Single-residue changes in a minibinder against a HicA family toxin

The target is a type II toxin-antitoxin system HicA family toxin from Candidatus Paceibacterota, shown here as a sequence that may be one domain of the protein.

Target sequence: MGNLPRKRKKILAVLECLGFVLDVGTGRGGHYKYRHPSRVPIVDNQRPFIMVPRHDFEHGNLHQIIERELMCFGFSKKEIKDCC

Starting binder sequence: QNQYGPNMSKKEEAQLRVIYDILVASGLIEAMGGLSFEEFRSRISPKNFEAAKETAERELKRLLAQ

Modelled complex:
Amino acid sequence: MGNLPRKRKKILAVLECLGFVLDVGTGRGGHYKYRHPSRVPIVDNQRPFIMVPRHDFEHGNLHQIIERELMCFGFSKKEIKDCC
Amino acid sequence: QNQYGPNMSKKEEAQLRVIYDILVASGLIEAMGGLSFEEFRSRISPKNFEAAKETAERELKRLLAQ
């Protein structure tokens, strides 16, 4: 199916491997905001950051959502897999 | 009324069609949810046009190396 792992900690590792950097100025909320210093989304309905919950999550399709967002940044399935 | 996406010249639209076709051939359009050309075009702005072009260039190199 998709290549992205389900566990939050592994998702963060993939984002860092792909070159995303934590935006420490996010302030409030239960989410980290990750920005990429050199990649711009290839479609304008993708925000120029990816949000990841600060704590482990029990349910949901977050890994599928984030993988689709990575595609909207123009990353290939191979590039994502190489960082898993 | 202006129902179109980003303001785009004929040259830019032709370039975008080529970009889109490459992204279809590479599987990236399907991975993003299967956008039609019109949907893709409506989501292109001056900010991301170059990024889309660069992505298509990378995907084309990958396809030609197969």

Every structure and every effect on binding described below is a model's computed estimate, plausible but not measured.

The first step made the mutation N48->R in the starting design, the first current lead. It ranked far lower. N48 lies on the binder's helix 4, where its side chain packed against I42 and V43 in a loop of the target. With R48 the model no longer settled on a reliable placement of the binder, so no new contacts can be read. Arginine is much longer than asparagine and carries a charge, and a likely reason is that this spot, beside two greasy residues, had no room for it.

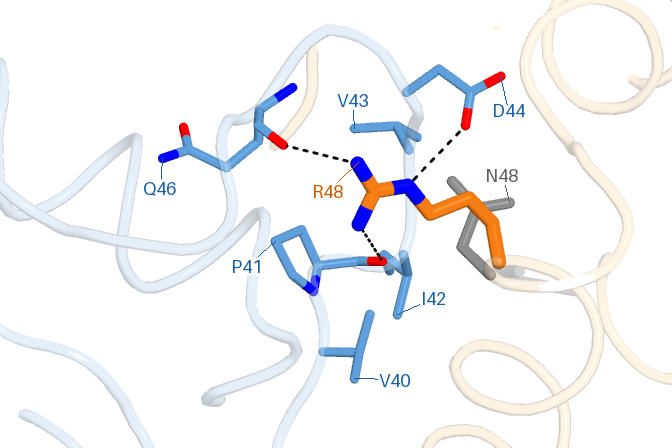
Close-up of N48->R, with the old side chain in gray, the new one in orange and the target's V40, P41, I42, V43, D44 and Q46 in blue. Only one of the repeated predictions is pictured each time, with dashes for its possible hydrogen bonds; only those that persist from model to model count as bonds in the text.

The next step was R62->E, also on helix 4 but close to the binder's C-terminal end. This mutation was predicted to be beneficial, and the design carrying E62 became the current lead. R62 had made only glancing contact with the target's S76, K78 and E79, and E62 made no lasting contact at all. Arginine had both a like charge (K78) and an opposite one (E79) nearby, so charge gives no simple account of the gain, and the contacts leave it unexplained.

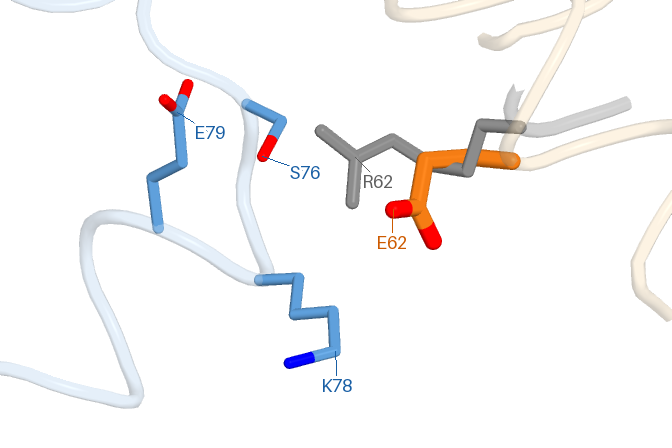
Close-up of R62->E, with the old side chain in gray, the new one in orange and the target's S76, K78 and E79 in blue.

Q15->E followed, on helix 1 of the binder. It was predicted to be neutral, and the current lead stayed in place. Neither Q15 nor E15 made a lasting contact with the target. The change gives the side chain a negative charge at nearly the same size, and away from the interface that probably matters little for binding.

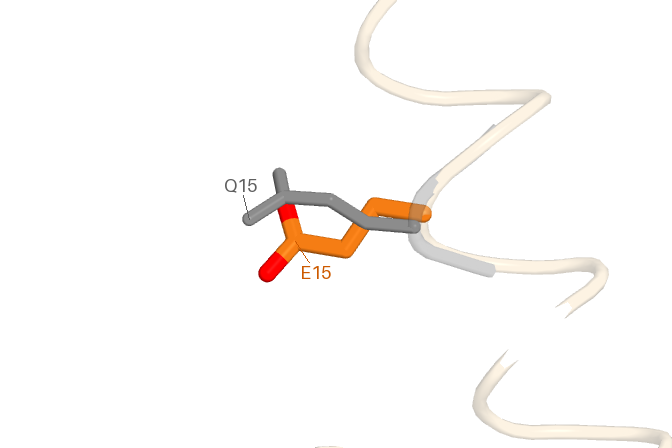
Close-up of Q15->E, with the old side chain in gray and the new one in orange; no target residue is close enough to be drawn.

Position 48 came up again with N48->Q, which ranked far lower than the current lead. In that lead, N48 packed on the target's I42 and hydrogen-bonded to D44. The model gave no dependable placement for the Q48 version. Glutamine has the same amide group as asparagine on a chain one carbon longer, so the extra length is the likely problem. That reading also fits the result for R48, which is longer still.

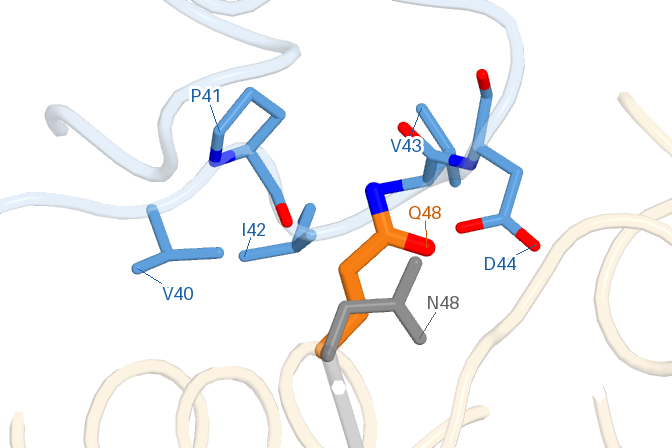
Close-up of N48->Q, the variant laid onto the earlier design's pose, with the old side chain in gray, the new one in orange and the target's V40, P41, I42, V43 and D44 in blue.

R58->H, on helix 4, was predicted to be deleterious, and the current lead was kept. R58 sat near the target's R39, two positive charges side by side, which on paper looks like something to relieve. H58 left that neighborhood and only grazed E79. Easing the apparent repulsion did not help, and the listed contacts do not show what the arginine was contributing.

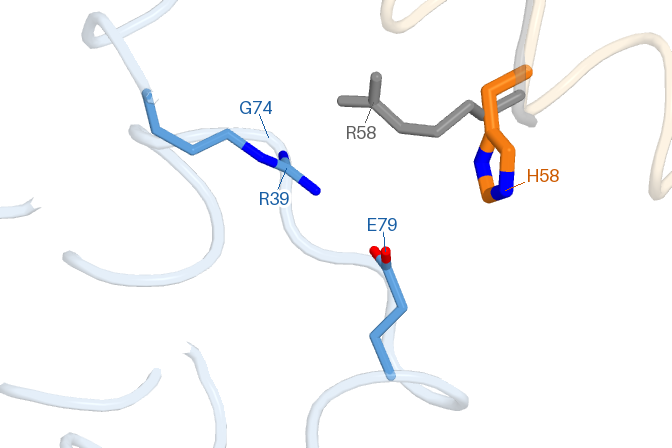
Close-up of R58->H, with the old side chain in gray, the new one in orange and the target's R39, G74 and E79 in blue.

At the same position, R58->M ranked far lower, a larger drop than histidine gave. Methionine removes the charge altogether and puts a flexible, greasy side chain in its place. The binder's placement became unreliable in the model, so there are no new contacts to compare. Taken with H58, the result suggests that the long, charged arginine was useful here despite its proximity to R39.

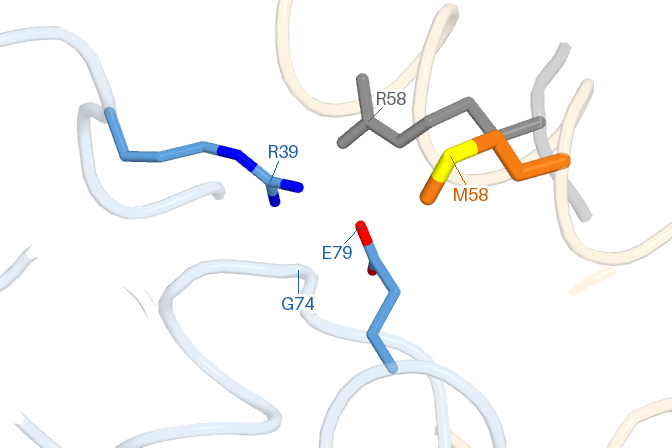
Close-up of R58->M, with the old side chain in gray, the new one in orange and the target's R39, G74 and E79 in blue.

The mutation L23->I, on helix 1, left the design ranking lower than the current lead. L23 had brushed against the target's I42, and I23 lost even that light touch, while the binder's M32 picked up packing on V43. Leucine and isoleucine are equally greasy and equal in size, differing only in where the chain branches. The small change in contacts does not clearly account for the loss.

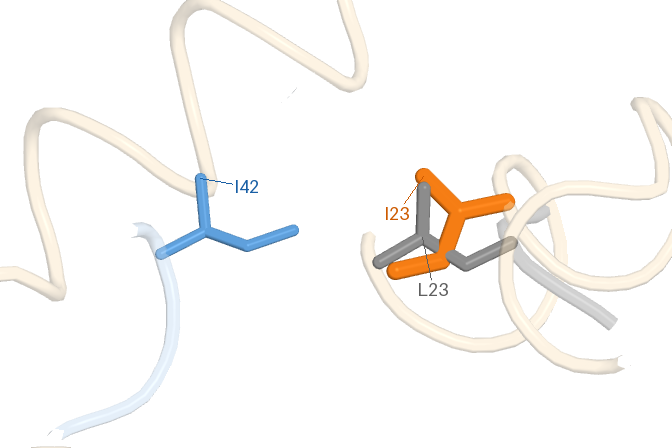
Close-up of L23->I, with the old side chain in gray, the new one in orange and the target's I42 in blue.

A52->I changed a small residue on helix 4 into a bulky one, and the design ranked far lower. A52 had only skimmed I42 of the target, whereas I52 packed firmly on it. That local gain came with a loss elsewhere, as the binder's F40, on helix 3, no longer packed on V43. The likely reason is size: the larger side chain may have gained its own contact at the expense of the surrounding fit.

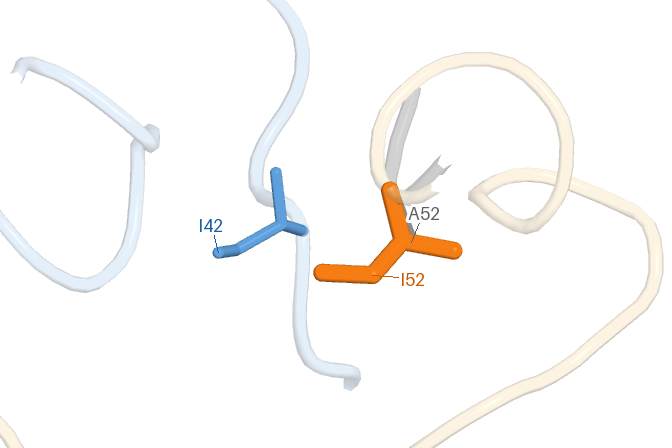
Close-up of A52->I, with the old side chain in gray, the new one in orange and the target's I42 in blue.

On helix 2, L28->R was predicted to be deleterious. L28 packed on the target's G74. R28 kept that packing and added side-chain hydrogen bonds to the backbone of M71, G74 and F75, and M32 gained packing on V43. Against this, the binder's T55 lost its packing on G74. The new hydrogen bonds evidently did not pay for the change, perhaps because a greasy side chain had been exchanged for a charged one.

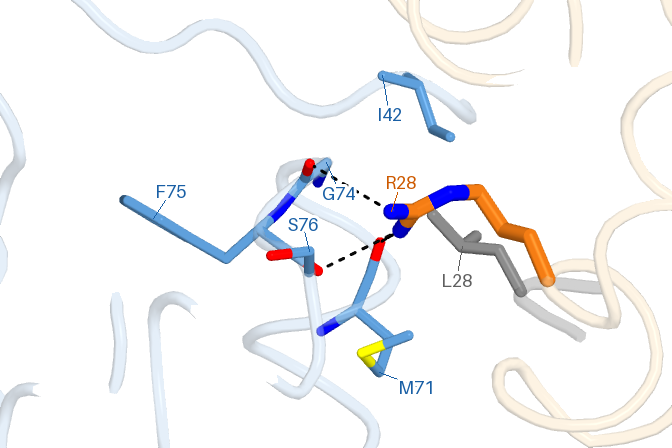
Close-up of L28->R, with the old side chain in gray, the new one in orange and the target's I42, M71, G74, F75 and S76 in blue.

A51->L, on helix 4, ranked far lower, and the current lead was unchanged. The small A51 packed on V40 in the target's loop. With leucine there, the predicted complex lost its well-defined arrangement. Leucine is just as compatible with a greasy neighbor as alanine is, so its bulk is the more probable cause.

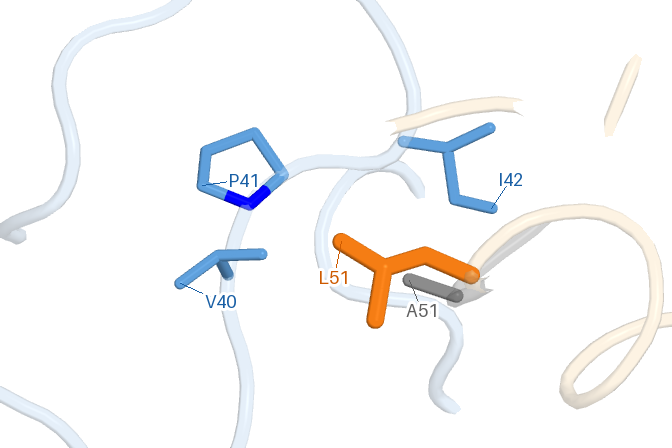
Close-up of A51->L, with the old side chain in gray, the new one in orange and the target's V40, P41 and I42 in blue.

T55->N, one turn further along helix 4, was also predicted to be strongly deleterious. T55 packed on the target's I42 and G74. Asparagine is similar in size but more polar, and it lacks threonine's methyl group. The model could not place the N55 version with confidence, and the loss of that greasy portion next to I42 is a reasonable guess at why.

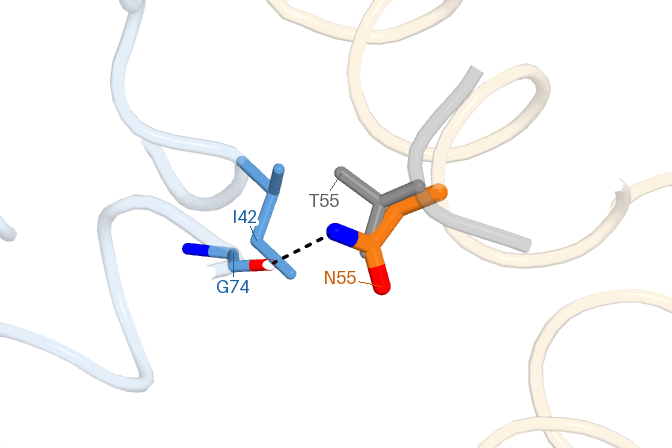
Close-up of T55->N, with the old side chain in gray, the new one in orange and the target's I42 and G74 in blue.

Position 52 was then tried with A52->E, and this design fell far below the current lead. Alanine's light touch on I42 gave way to a model with no trustworthy placement. Glutamate is both larger than alanine and negatively charged, and either property could be at fault. Since the greasy I52 was heavily penalized too, size is the explanation that covers both.

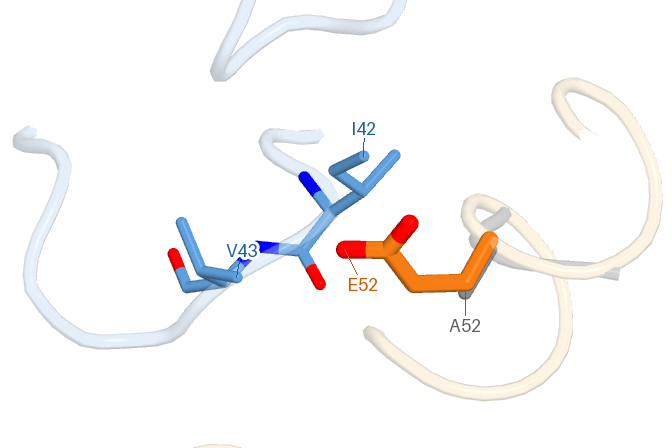
Close-up of A52->E, the variant laid onto the earlier design's pose, with the old side chain in gray, the new one in orange and the target's I42 and V43 in blue.

T55->I was the greasy counterpart to the earlier asparagine, and it too ranked far lower. T55 had packed on I42 and G74, and the isoleucine version again had no reliable placement. Isoleucine is larger than threonine and has no hydroxyl group. As neither the more polar nor the greasier replacement was tolerated, the position seems to suit threonine's mix of small size, methyl group and hydroxyl.

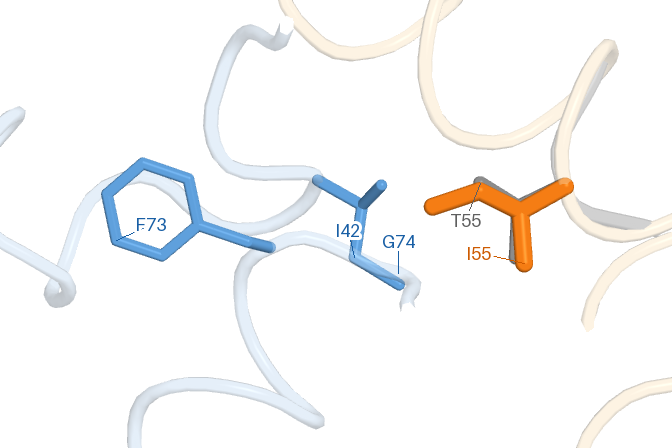
Close-up of T55->I, the variant laid onto the earlier design's pose, with the old side chain in gray, the new one in orange and the target's I42, F73 and G74 in blue.

A31->V, on helix 2, was predicted to be strongly deleterious. A31 packed on M71, which lies in a helix of the target. Valine adds only two carbons and stays greasy, yet the model lost its confident placement of the binder. The modest increase in bulk is the likeliest cause, which would mean the helices meet closely here.

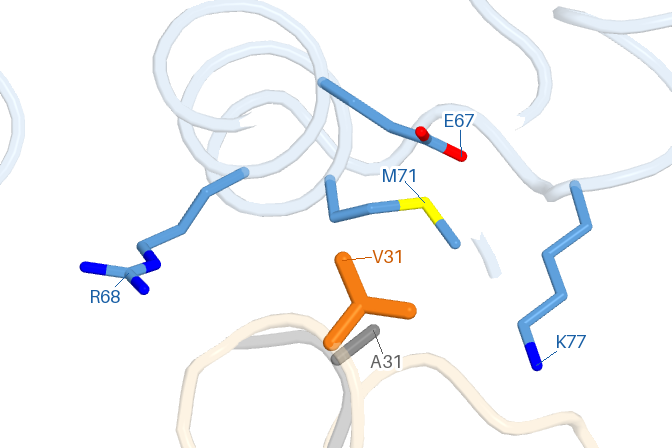
Close-up of A31->V, with the old side chain in gray, the new one in orange and the target's E67, R68, M71 and K77 in blue.

R43->D, on helix 3, ranked lower than the current lead. R43 packed on the target's V43 and N45, and its backbone hydrogen-bonded to the backbone of D44. D43 kept all of this, and added packing on D44 and a side-chain hydrogen bond to the backbone of N45. More contacts did not mean a better prediction. The probable drawback is charge, since the mutation set a negative side chain against the target's own negative D44.

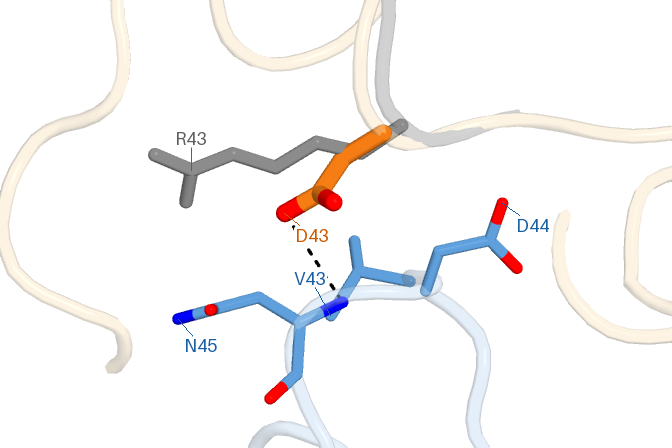
Close-up of R43->D, with the old side chain in gray, the new one in orange and the target's V43, D44 and N45 in blue.

R41->L, two residues earlier on the same helix, was predicted to be neutral. Neither the arginine nor the leucine made any lasting contact with the target. Even a change from charged to greasy had little predicted effect, as might be expected of a side chain that does not reach the interface.

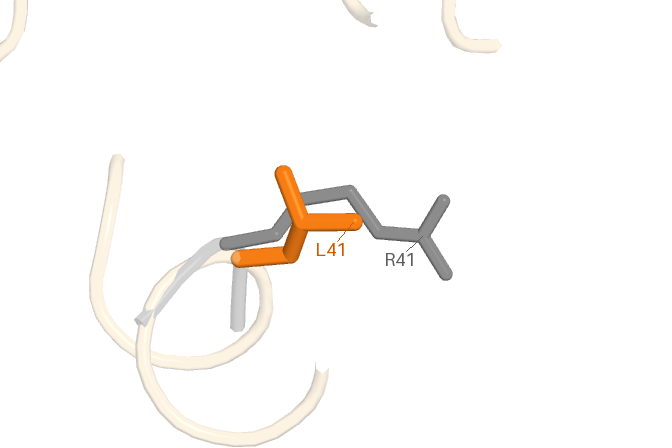
Close-up of R41->L, with the old side chain in gray and the new one in orange; no target residue is close enough to be drawn.

Position 28 was revisited with L28->Y. The mutation was predicted to be beneficial, and the design with both E62 and Y28 became the current lead. L28 had packed on G74 alone. Y28 packed on M71, G74, F75 and S76, and its side chain hydrogen-bonded to the backbone of G74 and S76. Elsewhere, M32 exchanged packing on M71 for packing on V43, T55 lost its packing on I42, and N48 gained side-chain hydrogen bonds to the backbone of P41 and D44. Tyrosine offers a broad aromatic ring as well as a hydroxyl, which probably let it combine packing with hydrogen bonding where arginine had mainly added the latter.

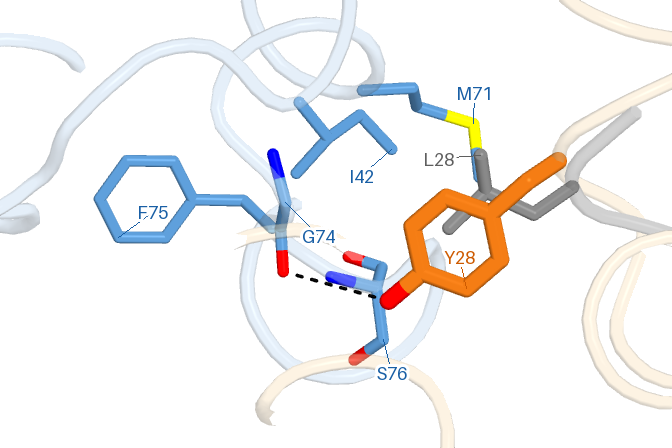
Close-up of L28->Y, with the old side chain in gray, the new one in orange and the target's I42, M71, G74, F75 and S76 in blue.

N48->R was then repeated in this new background, and again it ranked far lower. This time the model did show contacts. N48 had hydrogen-bonded to the backbone of P41 and D44 while packing on I42, V43 and D44. R48 packed on P41, I42, V43 and D44 and formed a salt bridge with D44, and the backbone of the binder's S45 gained a hydrogen bond to D44. The salt bridge did not make up for the change. Arginine's greater length is again the likely fault, in line with the result for Q48.

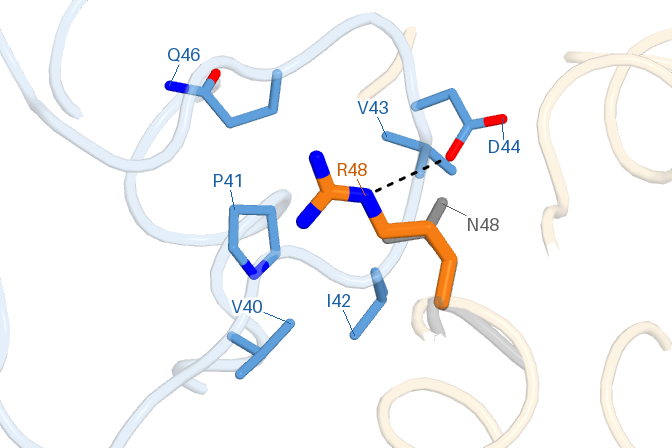
Close-up of N48->R in the later background, with the old side chain in gray, the new one in orange and the target's V40, P41, I42, V43, D44 and Q46 in blue.

A51->S was predicted to be neutral, so the current lead stood. A51 packed on V40 and I42. S51 kept both contacts and added a side-chain hydrogen bond to the backbone of V40, while N48 lost its hydrogen bond to the backbone of D44. The gain and the loss may have roughly cancelled. Serine is barely larger than alanine, which fits the idea that bulk was the trouble with leucine.

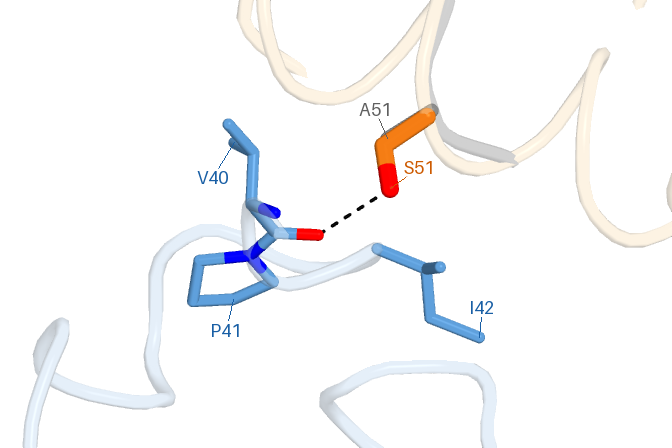
Close-up of A51->S, with the old side chain in gray, the new one in orange and the target's V40, P41 and I42 in blue.

The best design overall was therefore the starting sequence with R62->E and L28->Y, and it was predicted to rank far above the start.

Final binder sequence: QNQYGPNMSKKEEAQLRVIYDILVASGYIEAMGGLSFEEFRSRISPKNFEAAKETAERELKELLAQ

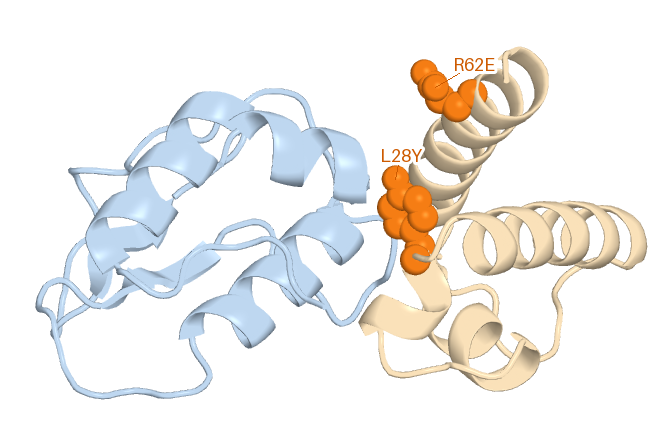
The whole final complex, with the target in pale blue, the binder in pale orange and the side chains that differ from the start as orange spheres.

Taken together, the predictions favor a binder that fits closely against two parts of this target: the loop from R39 to N45, and the stretch from M71 to S76, where a helix runs into a loop. At position 28 of the binder, facing the second part, they favor a broad aromatic side chain that can also hydrogen-bond, with tyrosine ahead of leucine and leucine ahead of arginine. Position 48, facing the loop, favors a short amide. Asparagine outranked both longer replacements, even when arginine formed a salt bridge with D44.

Small residues are favored where the binder's helices lie close to the target. Positions 31 and 52 ranked best with alanine, position 51 accepted alanine or serine but not leucine, and position 55 favored threonine over both asparagine and isoleucine. At position 43 arginine was preferred to aspartate, probably because D44 is near. Arginine was also preferred at position 58, although R39 is close by; in the final model its side chain hydrogen-bonds to the backbone of G74, which may be part of the reason. M32 and F40, which pack on the target's greasy loop residues, were never varied, so their importance is only suggested by their contacts.

The predictions advise against adding bulk along the tightly packed helix faces, placing a negative charge beside D44, or judging a mutation by the number of contacts it gains, since several that added contacts ranked lower. Positions 15 and 41, which do not touch the target, tolerated the changes tried. The benefit of glutamate at position 62 is a prediction without a visible cause, and is better treated as a lead to test than as a rule.